Interviewer: The target is a cupin domain-containing protein from Phyllobacteriaceae, with this sequence: MRRLSAPRGDAIPNNDRYPALVYPGVLGGANAPADIHALYARNGWGGGWTWEVFPFHHFHPDAFEALAVASGSARLMLGGPQGEEIDVQAGDVIVLPPGYGHRLIEKRDGFAVCGAYPAGQEDYTTLRDSDGYDDDVLAEMRRVPPPERDPIHGLPYAETA

The starting design is a 70-residue minibinder: MKFNKNWTKKEFKEKLKEFEKLLKEAIKKGKISKDEFPPAKKVADAFEDKDARDDQIESAFDKYEEVKKQ

A model of the two together, with the target as the first chain:
């Protein structure tokens, strides 16, 4: 597991309290969407969906987000333009704190992800780099409670992040 | 139903409602799980971006066509 951080940008705030988490290969071949969503639910993450990562840089000011790669592979940018490009493939999982920028750069082989959110955060907002942010957005981000558990191992999130 | 990238925002919203209705019926019948699809809100967010509109929304609607063929 890796912990990533990125500087606060002009349009993408990222998060100065919580890192992005990258779990390489953590699903161990159990990456069918039904299995991923069952795992999320056991660990208290809901509001599940299966689709793609947007090609525009965006963030959620009001939610933590888990993204598990169900199929294919992709190159993602995490943390805004000053962030980090990563390669992901089926079996990998990413957890993003509120405000952490992400976008799709390139996809292959039927890339799909399963998303989920902590209880109470399933009705999240999407803001994009063209929207920007202000002090009200930053204050909203600080009010978002961390989840009780990480979405994969079910460990206390405070001990994982 | 096949996505048309030249739809107006109004036309897109009407088709997205048809999409939601079809999925809801298939979920009720036990044919699919809602977690296996994008929520309407997320598909609507993609429509606002030109590149997502030309690519990712088509894949969502293609999945609908697969459901209809069952």

How does it sit?

Designer: Every structure and binding outcome here is a computed prediction, not a measurement. The binder gathers around the target's Trp51, touching it with Pro38 from a loop, Lys42, Val43 and Ala46 from helix 2, and Gln56, Ser59 and Ala60 from helix 3. Binder Asp35 and Phe37 form backbone hydrogen bonds with Thr50 on a target strand. Toward the edges, binder Lys41 and Asp55 make salt bridges with target Asp123 and Lys107, respectively.

Interviewer: Should I expect the binder mutation P39S to boost binding?

Designer: No, expect little change. The loop proline rests against target Trp49, which serine only grazes. Binder Asp49 gains a salt bridge to target Arg128 while binder Ser59 loses its hydrogen bond to target Trp51, so the shifts may cancel. The starting design remains the current lead.

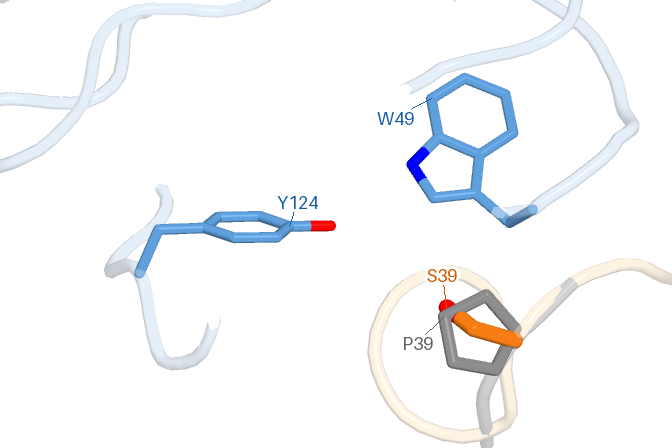
P39S near target Trp49 and Tyr124, with the old side chain gray, the new one orange and target residues blue. Throughout, dashed lines are the polar contacts of just the one model drawn; the text goes by what most predictions agree on, which may be fewer bonds.

Interviewer: Does P38R leave binding better or worse than in the current lead?

Designer: Far worse, by prediction. Pro38 lies against target Trp51, and with arginine the binder has no reliable placement. A long, charged chain probably cannot replace that compact ring.

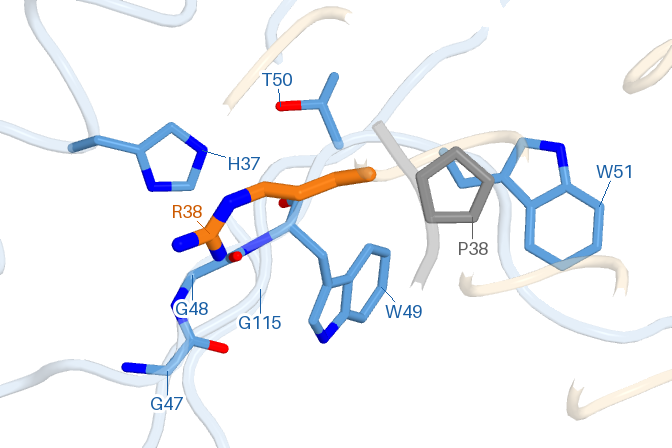
P38R laid onto the earlier pose, near target Trp49, Thr50 and Trp51.

Interviewer: Does A46D strengthen binding?

Designer: No, predicted binding gets much weaker. Ala46 nestles against target Trp51 and Phe54, and the variant finds no convincing pose. Burying a carboxylate between aromatic rings is likely costly.

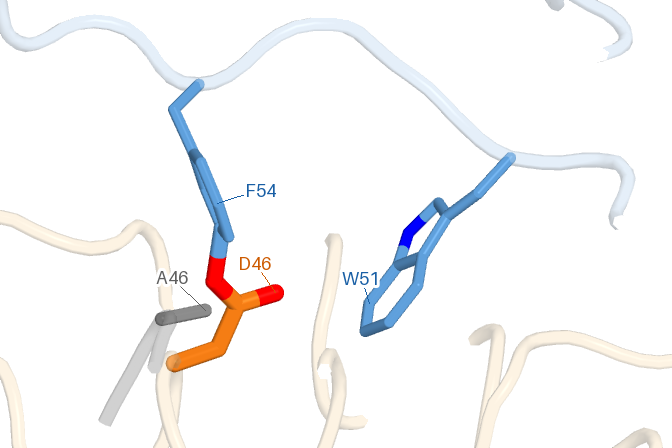
A46D beside target Trp51 and Phe54.

Interviewer: Is binding diminished in the A52W variant?

Designer: No, it is predicted to hold about level. The loop alanine touches target Pro55, whereas tryptophan finds no lasting partner. That contact seems dispensable, and the extra bulk brings no benefit.

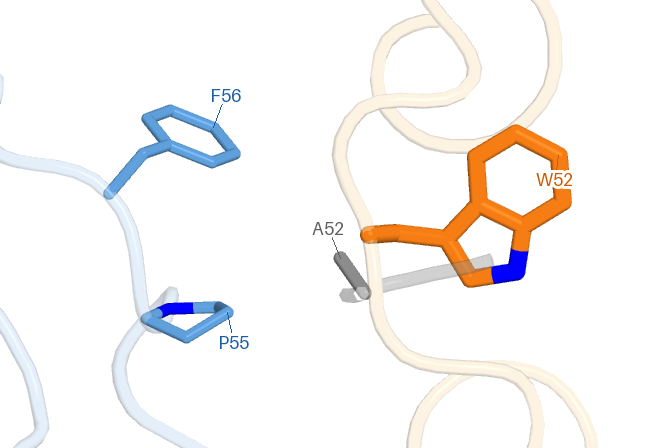
A52W near target Pro55 and Phe56.

Interviewer: Does Q56H improve binding, or is it a liability?

Designer: Neither; it's neutral in the predictions. Like glutamine, histidine lies against target Trp51 and Glu52 and hydrogen-bonds to Glu52 and the Val53 backbone. It gives up a backbone bond to Trp51 and adds contact with Pro55. Its ring nitrogens apparently stand in for the amide.

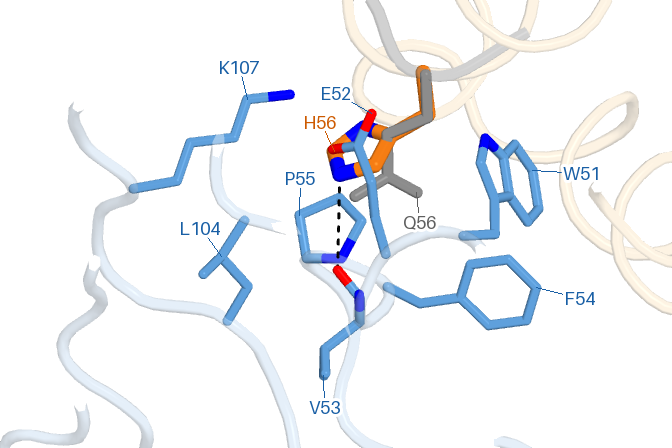
Q56H among target Trp51, Glu52, Val53 and Pro55.

Interviewer: Should I expect a boost from P38S?

Designer: No, expect a steep decline. Where proline meets target Trp51, serine leaves the binder's position uncertain. Even a small replacement fares poorly, which suggests that proline's nonpolar ring or its stiffening of the loop matters.

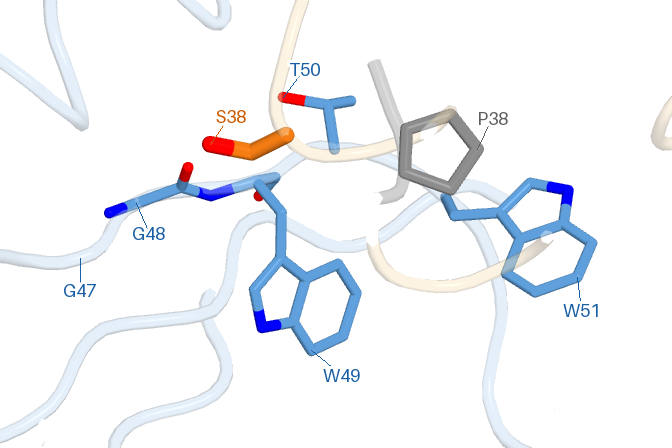
P38S laid onto the earlier pose, near target Trp49, Thr50 and Trp51.

Interviewer: And is binding better or worse with P38W?

Designer: Much worse, as modelled. Tryptophan loses proline's contact with target Trp51 and merely brushes Trp49. Binder Asp35 also loses its backbone bonds to target His37 and Thr50. Hydrophobicity alone does not appear to be enough.

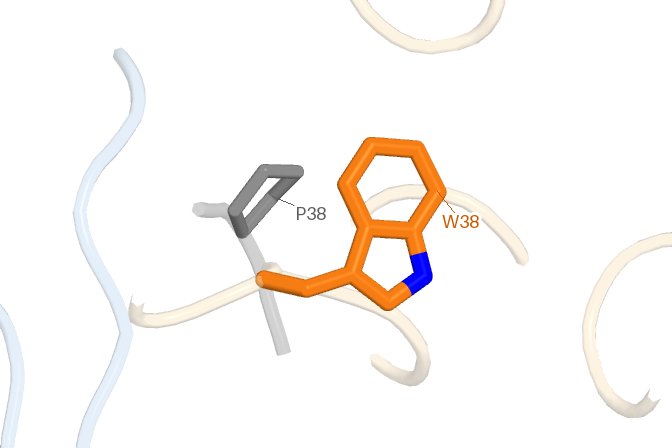
P38W with the old binder laid onto the new pose, and no target residue close enough to draw.

Interviewer: Does P38K make binding stronger?

Designer: No, it is expected to be far weaker. With lysine replacing the ring against target Trp51, no dependable pose emerges. Charged, small and aromatic replacements all fare badly, pointing to a need for proline's particular shape.

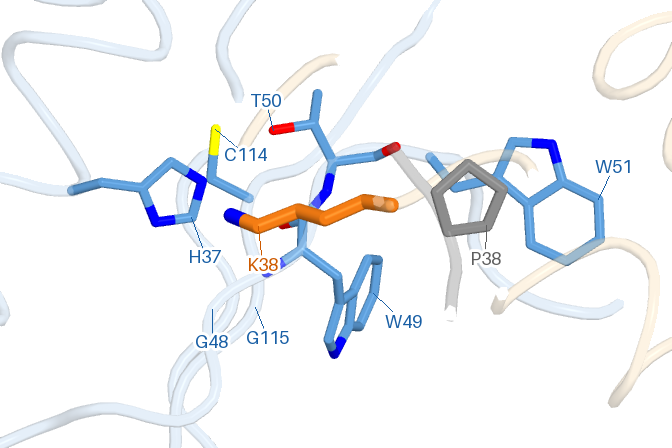
P38K laid onto the earlier pose, near target His37, Trp49 and Trp51.

Interviewer: Does the Q56I variant show diminished binding?

Designer: Yes, sharply diminished in the prediction. Isoleucine touches target Phe54 and Pro55 instead of Trp51 and Glu52, and its side chain cannot make glutamine's hydrogen bonds. Binder Asp55 also loses its salt bridge to target Lys107. Since histidine is tolerated, the missing polar group is a likely cause.

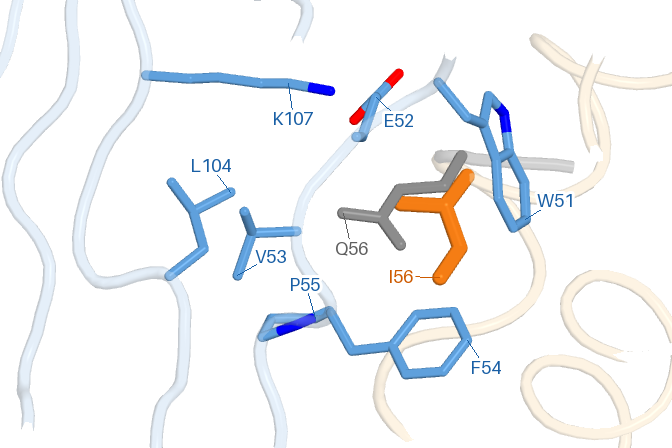
Q56I near target Trp51, Glu52, Phe54 and Pro55.

Interviewer: Is F37R an improvement or a liability?

Designer: A predicted liability. Either residue makes the backbone hydrogen bond to target Thr50, but binder Ala52 loses target Pro55, and binder Asp45 loses its bond to target Arg128. The effect seems indirect; perhaps phenylalanine helps shape the loop.

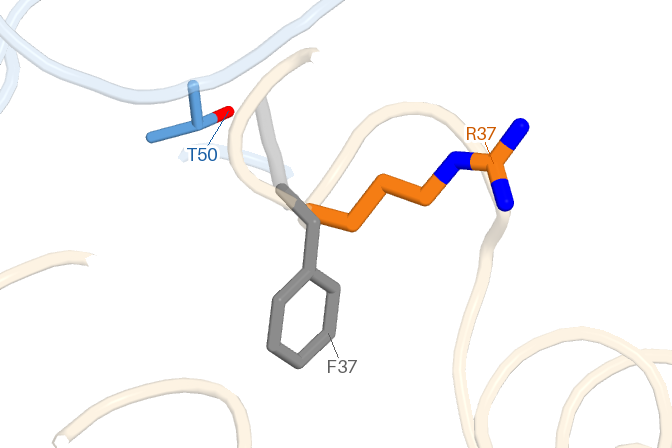
F37R beside target Thr50.

Interviewer: Should I expect K42L to boost binding?

Designer: No, expect about the same. Leucine keeps lysine's contacts with target Trp49, Trp51 and Phe54 and adds Tyr124, although binder Ala46 and Ser59 lose interactions with Trp51. The positive charge looks unnecessary in this aromatic patch.

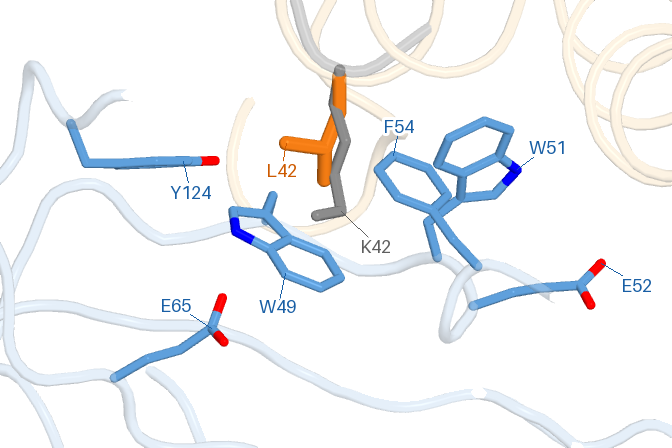
K42L among target Trp49, Trp51, Phe54 and Tyr124.

Interviewer: Tell me whether K34Y leaves binding better or worse.

Designer: Worse, the prediction says. Lysine and tyrosine both just skim target Gly48 from the binder's loop, so the contacts don't explain the drop.

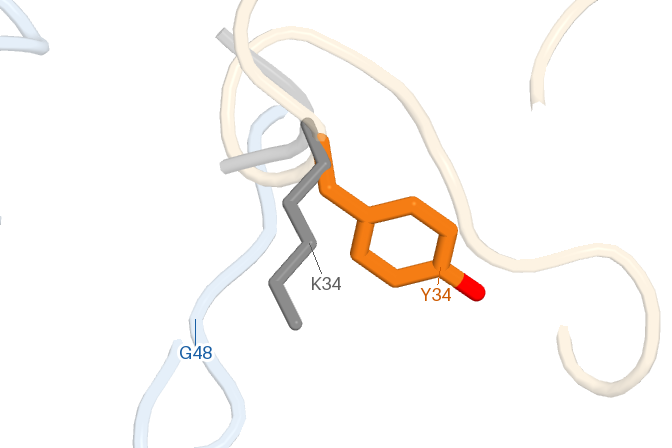
K34Y near target Gly48.

Interviewer: Does F37H strengthen binding?

Designer: No, modelled binding weakens greatly. The backbone bond to target Thr50 survives, while binder Ala46 and Ala52 lose target Trp51 and Pro55, respectively. Histidine, like arginine, may lack the broad, largely nonpolar ring this position prefers, though the contacts don't account for so large a loss.

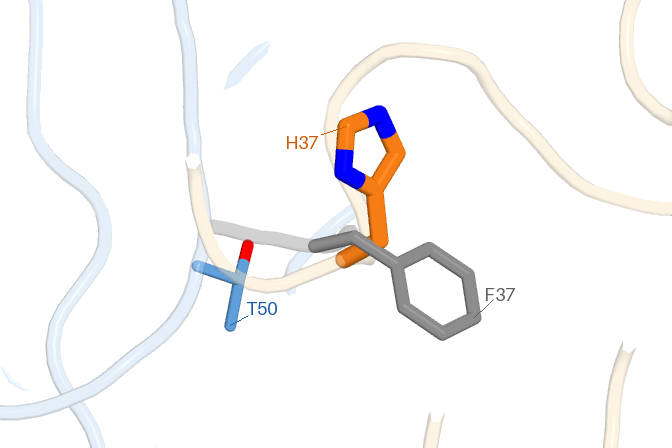
F37H beside target Thr50.

Interviewer: Is binding diminished by D35P?

Designer: No, it is expected to be undiminished. Proline keeps aspartate's contacts with target His37 and Gly48 and its hydrogen bonds to His37 and Thr50. Those bonds come from the binder's backbone, which is presumably why the carboxylate can go.

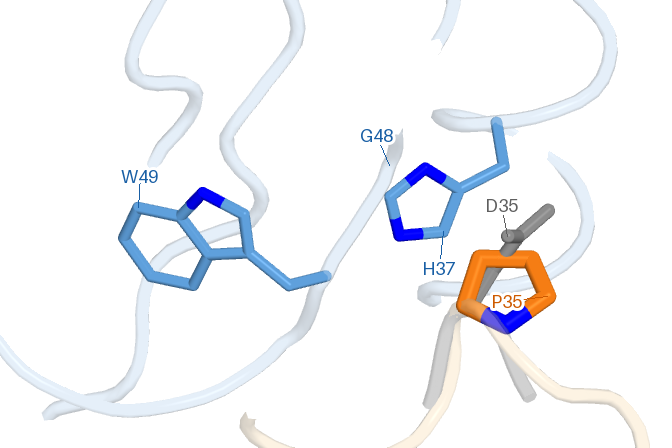
D35P near target His37, Gly48 and Trp49.

Interviewer: Does E36Q improve binding, or count against it?

Designer: It improves predicted binding and becomes the current lead. Glutamate lightly touches target Pro33, Ala34 and Thr50, and glutamine just the latter two. Binder Asp55 loses both its unfavorable closeness to target Glu52 and its salt bridge to Lys107. Removing a negative charge near an acidic patch might help, but the contacts offer no clear explanation.

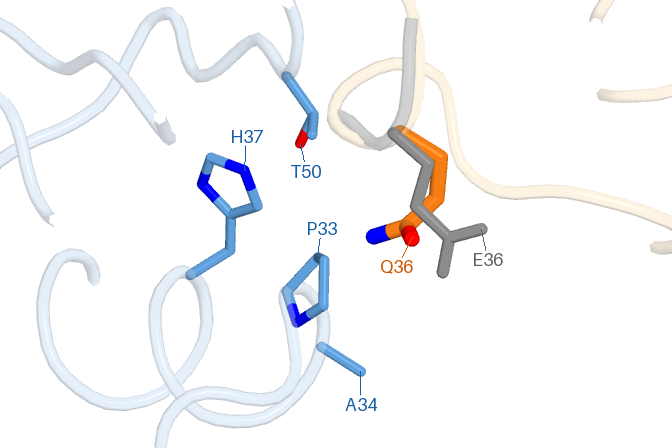
E36Q near target Pro33, Ala34, His37 and Thr50.

Interviewer: Should I expect adding F37Y to boost binding?

Designer: Yes, a boost is likely, and the current lead now carries E36Q and F37Y. The backbone bond to target Thr50 persists. Binder Gln36 settles against target Ala34, and binder Asp51 gains contact with target Phe56 and a salt bridge to Arg128, while binder Lys42 slips off target Trp49. Unlike arginine or histidine, tyrosine keeps the benzene ring, which may support the loop; its hydroxyl shows no direct target partner.

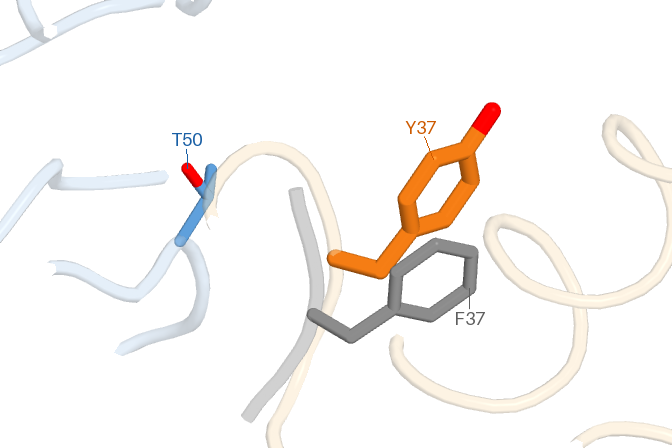
F37Y beside target Thr50.

Interviewer: Is binding better or worse with K42Q on top of those?

Designer: Better, as computed, so K42Q joins the current lead. Lys42 by now only grazes target Trp51 and Tyr124. Glutamine lies against Trp49, Trp51 and Phe54 and hydrogen-bonds to Tyr124, while binder Lys41 regains its links to target Asp123 and Tyr124. A neutral chain with a polar tip plausibly suits this patch, although leucine's neutral result comes from a different background.

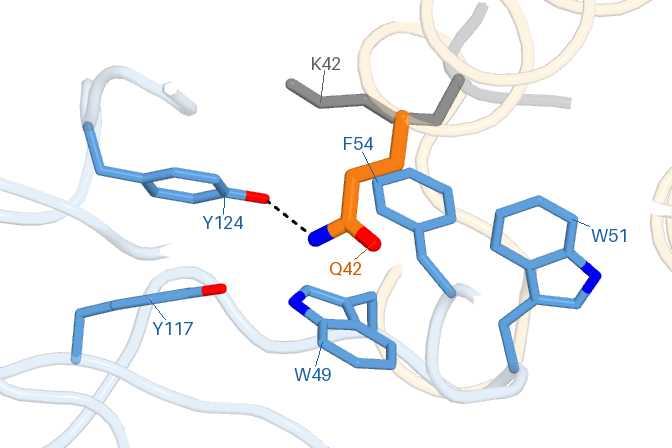
K42Q among target Trp49, Trp51, Phe54 and Tyr124.

Interviewer: Does R53I strengthen binding?

Designer: No, predicted binding falls a long way. The loop arginine has no consistent target partner, whereas isoleucine reaches target Phe54 and Pro55. The added contacts don't explain the loss. Arginine might support the binder's own structure, or a beta-branched residue might strain the loop.

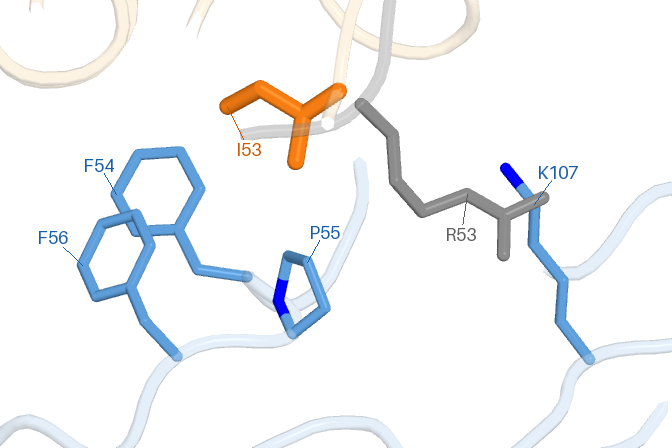
R53I near target Phe54, Pro55 and Phe56.

Interviewer: Is binding diminished in the Q56F variant?

Designer: Yes, it is predicted to be heavily diminished. Phenylalanine spreads along the target from Trp51 to Pro55 but forfeits glutamine's hydrogen bonds to Glu52 and the Val53 backbone. Binder Asp55 also sits near the like-charged target Glu52 again. As with isoleucine, nonpolar contact seems a poor substitute for those bonds.

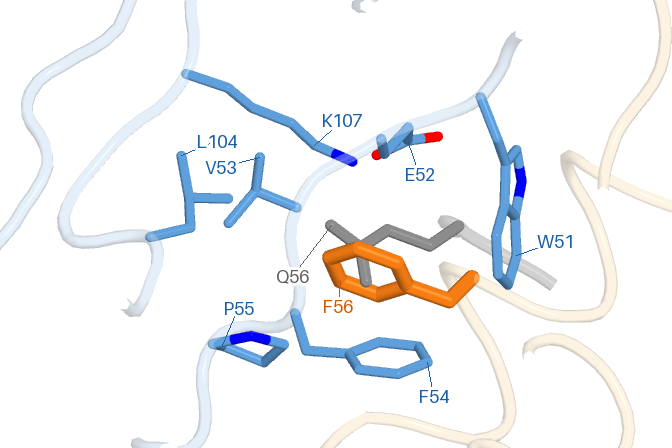
Q56F among target Trp51, Glu52, Val53, Phe54 and Pro55.

Interviewer: Which design comes out best overall?

Designer: The one with E36Q, F37Y and K42Q. It has a confidently modelled interface and is predicted to bind far better than the starting design.

Its sequence is: MKFNKNWTKKEFKEKLKEFEKLLKEAIKKGKISKDQYPPAKQVADAFEDKDARDDQIESAFDKYEEVKKQ

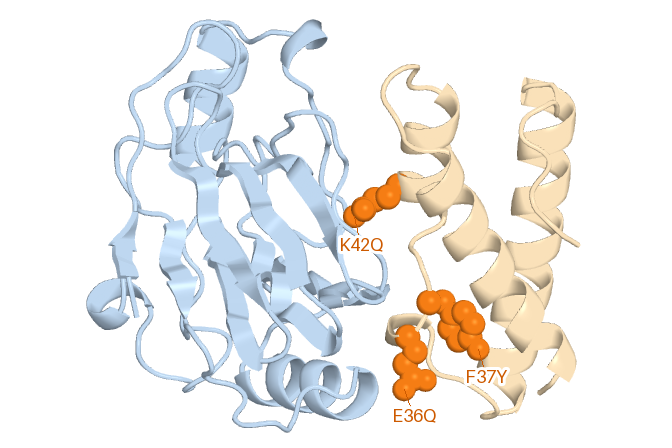
The final complex, with the target pale blue, the binder pale orange and side chains that differ from the start as orange spheres.

Interviewer: What does this target want from a binder?

Designer: The predictions favor a close fit around the target's Trp49, Trp51 and Phe54, bordered by hydrogen bonds. On the binder, that means proline at 38, a compact nonpolar residue such as alanine at 46, and glutamine or histidine at 56 to bond with target Glu52 and Val53. Glutamine is favored at 42, where it covers the rings and bonds to target Tyr124. Binder Val43, Ser59 and Ala60 also meet Trp51, and Lys41 pairs with target Asp123, though no variant tests them.

Binder positions 35 and 37 hold target Thr50 through their backbones. Position 35 accepts proline, while 37 does best with tyrosine, then phenylalanine, and 36 prefers glutamine to glutamate. Positions 39 and 52 each tolerate the swap tried.

The predictions argue against replacing Pro38, putting an acid at 46, making 56 nonpolar, or using arginine or histidine at 37. They also favor keeping Lys34 and Arg53, despite how little either touches the target, so extra contact alone is no reason to expect tighter binding.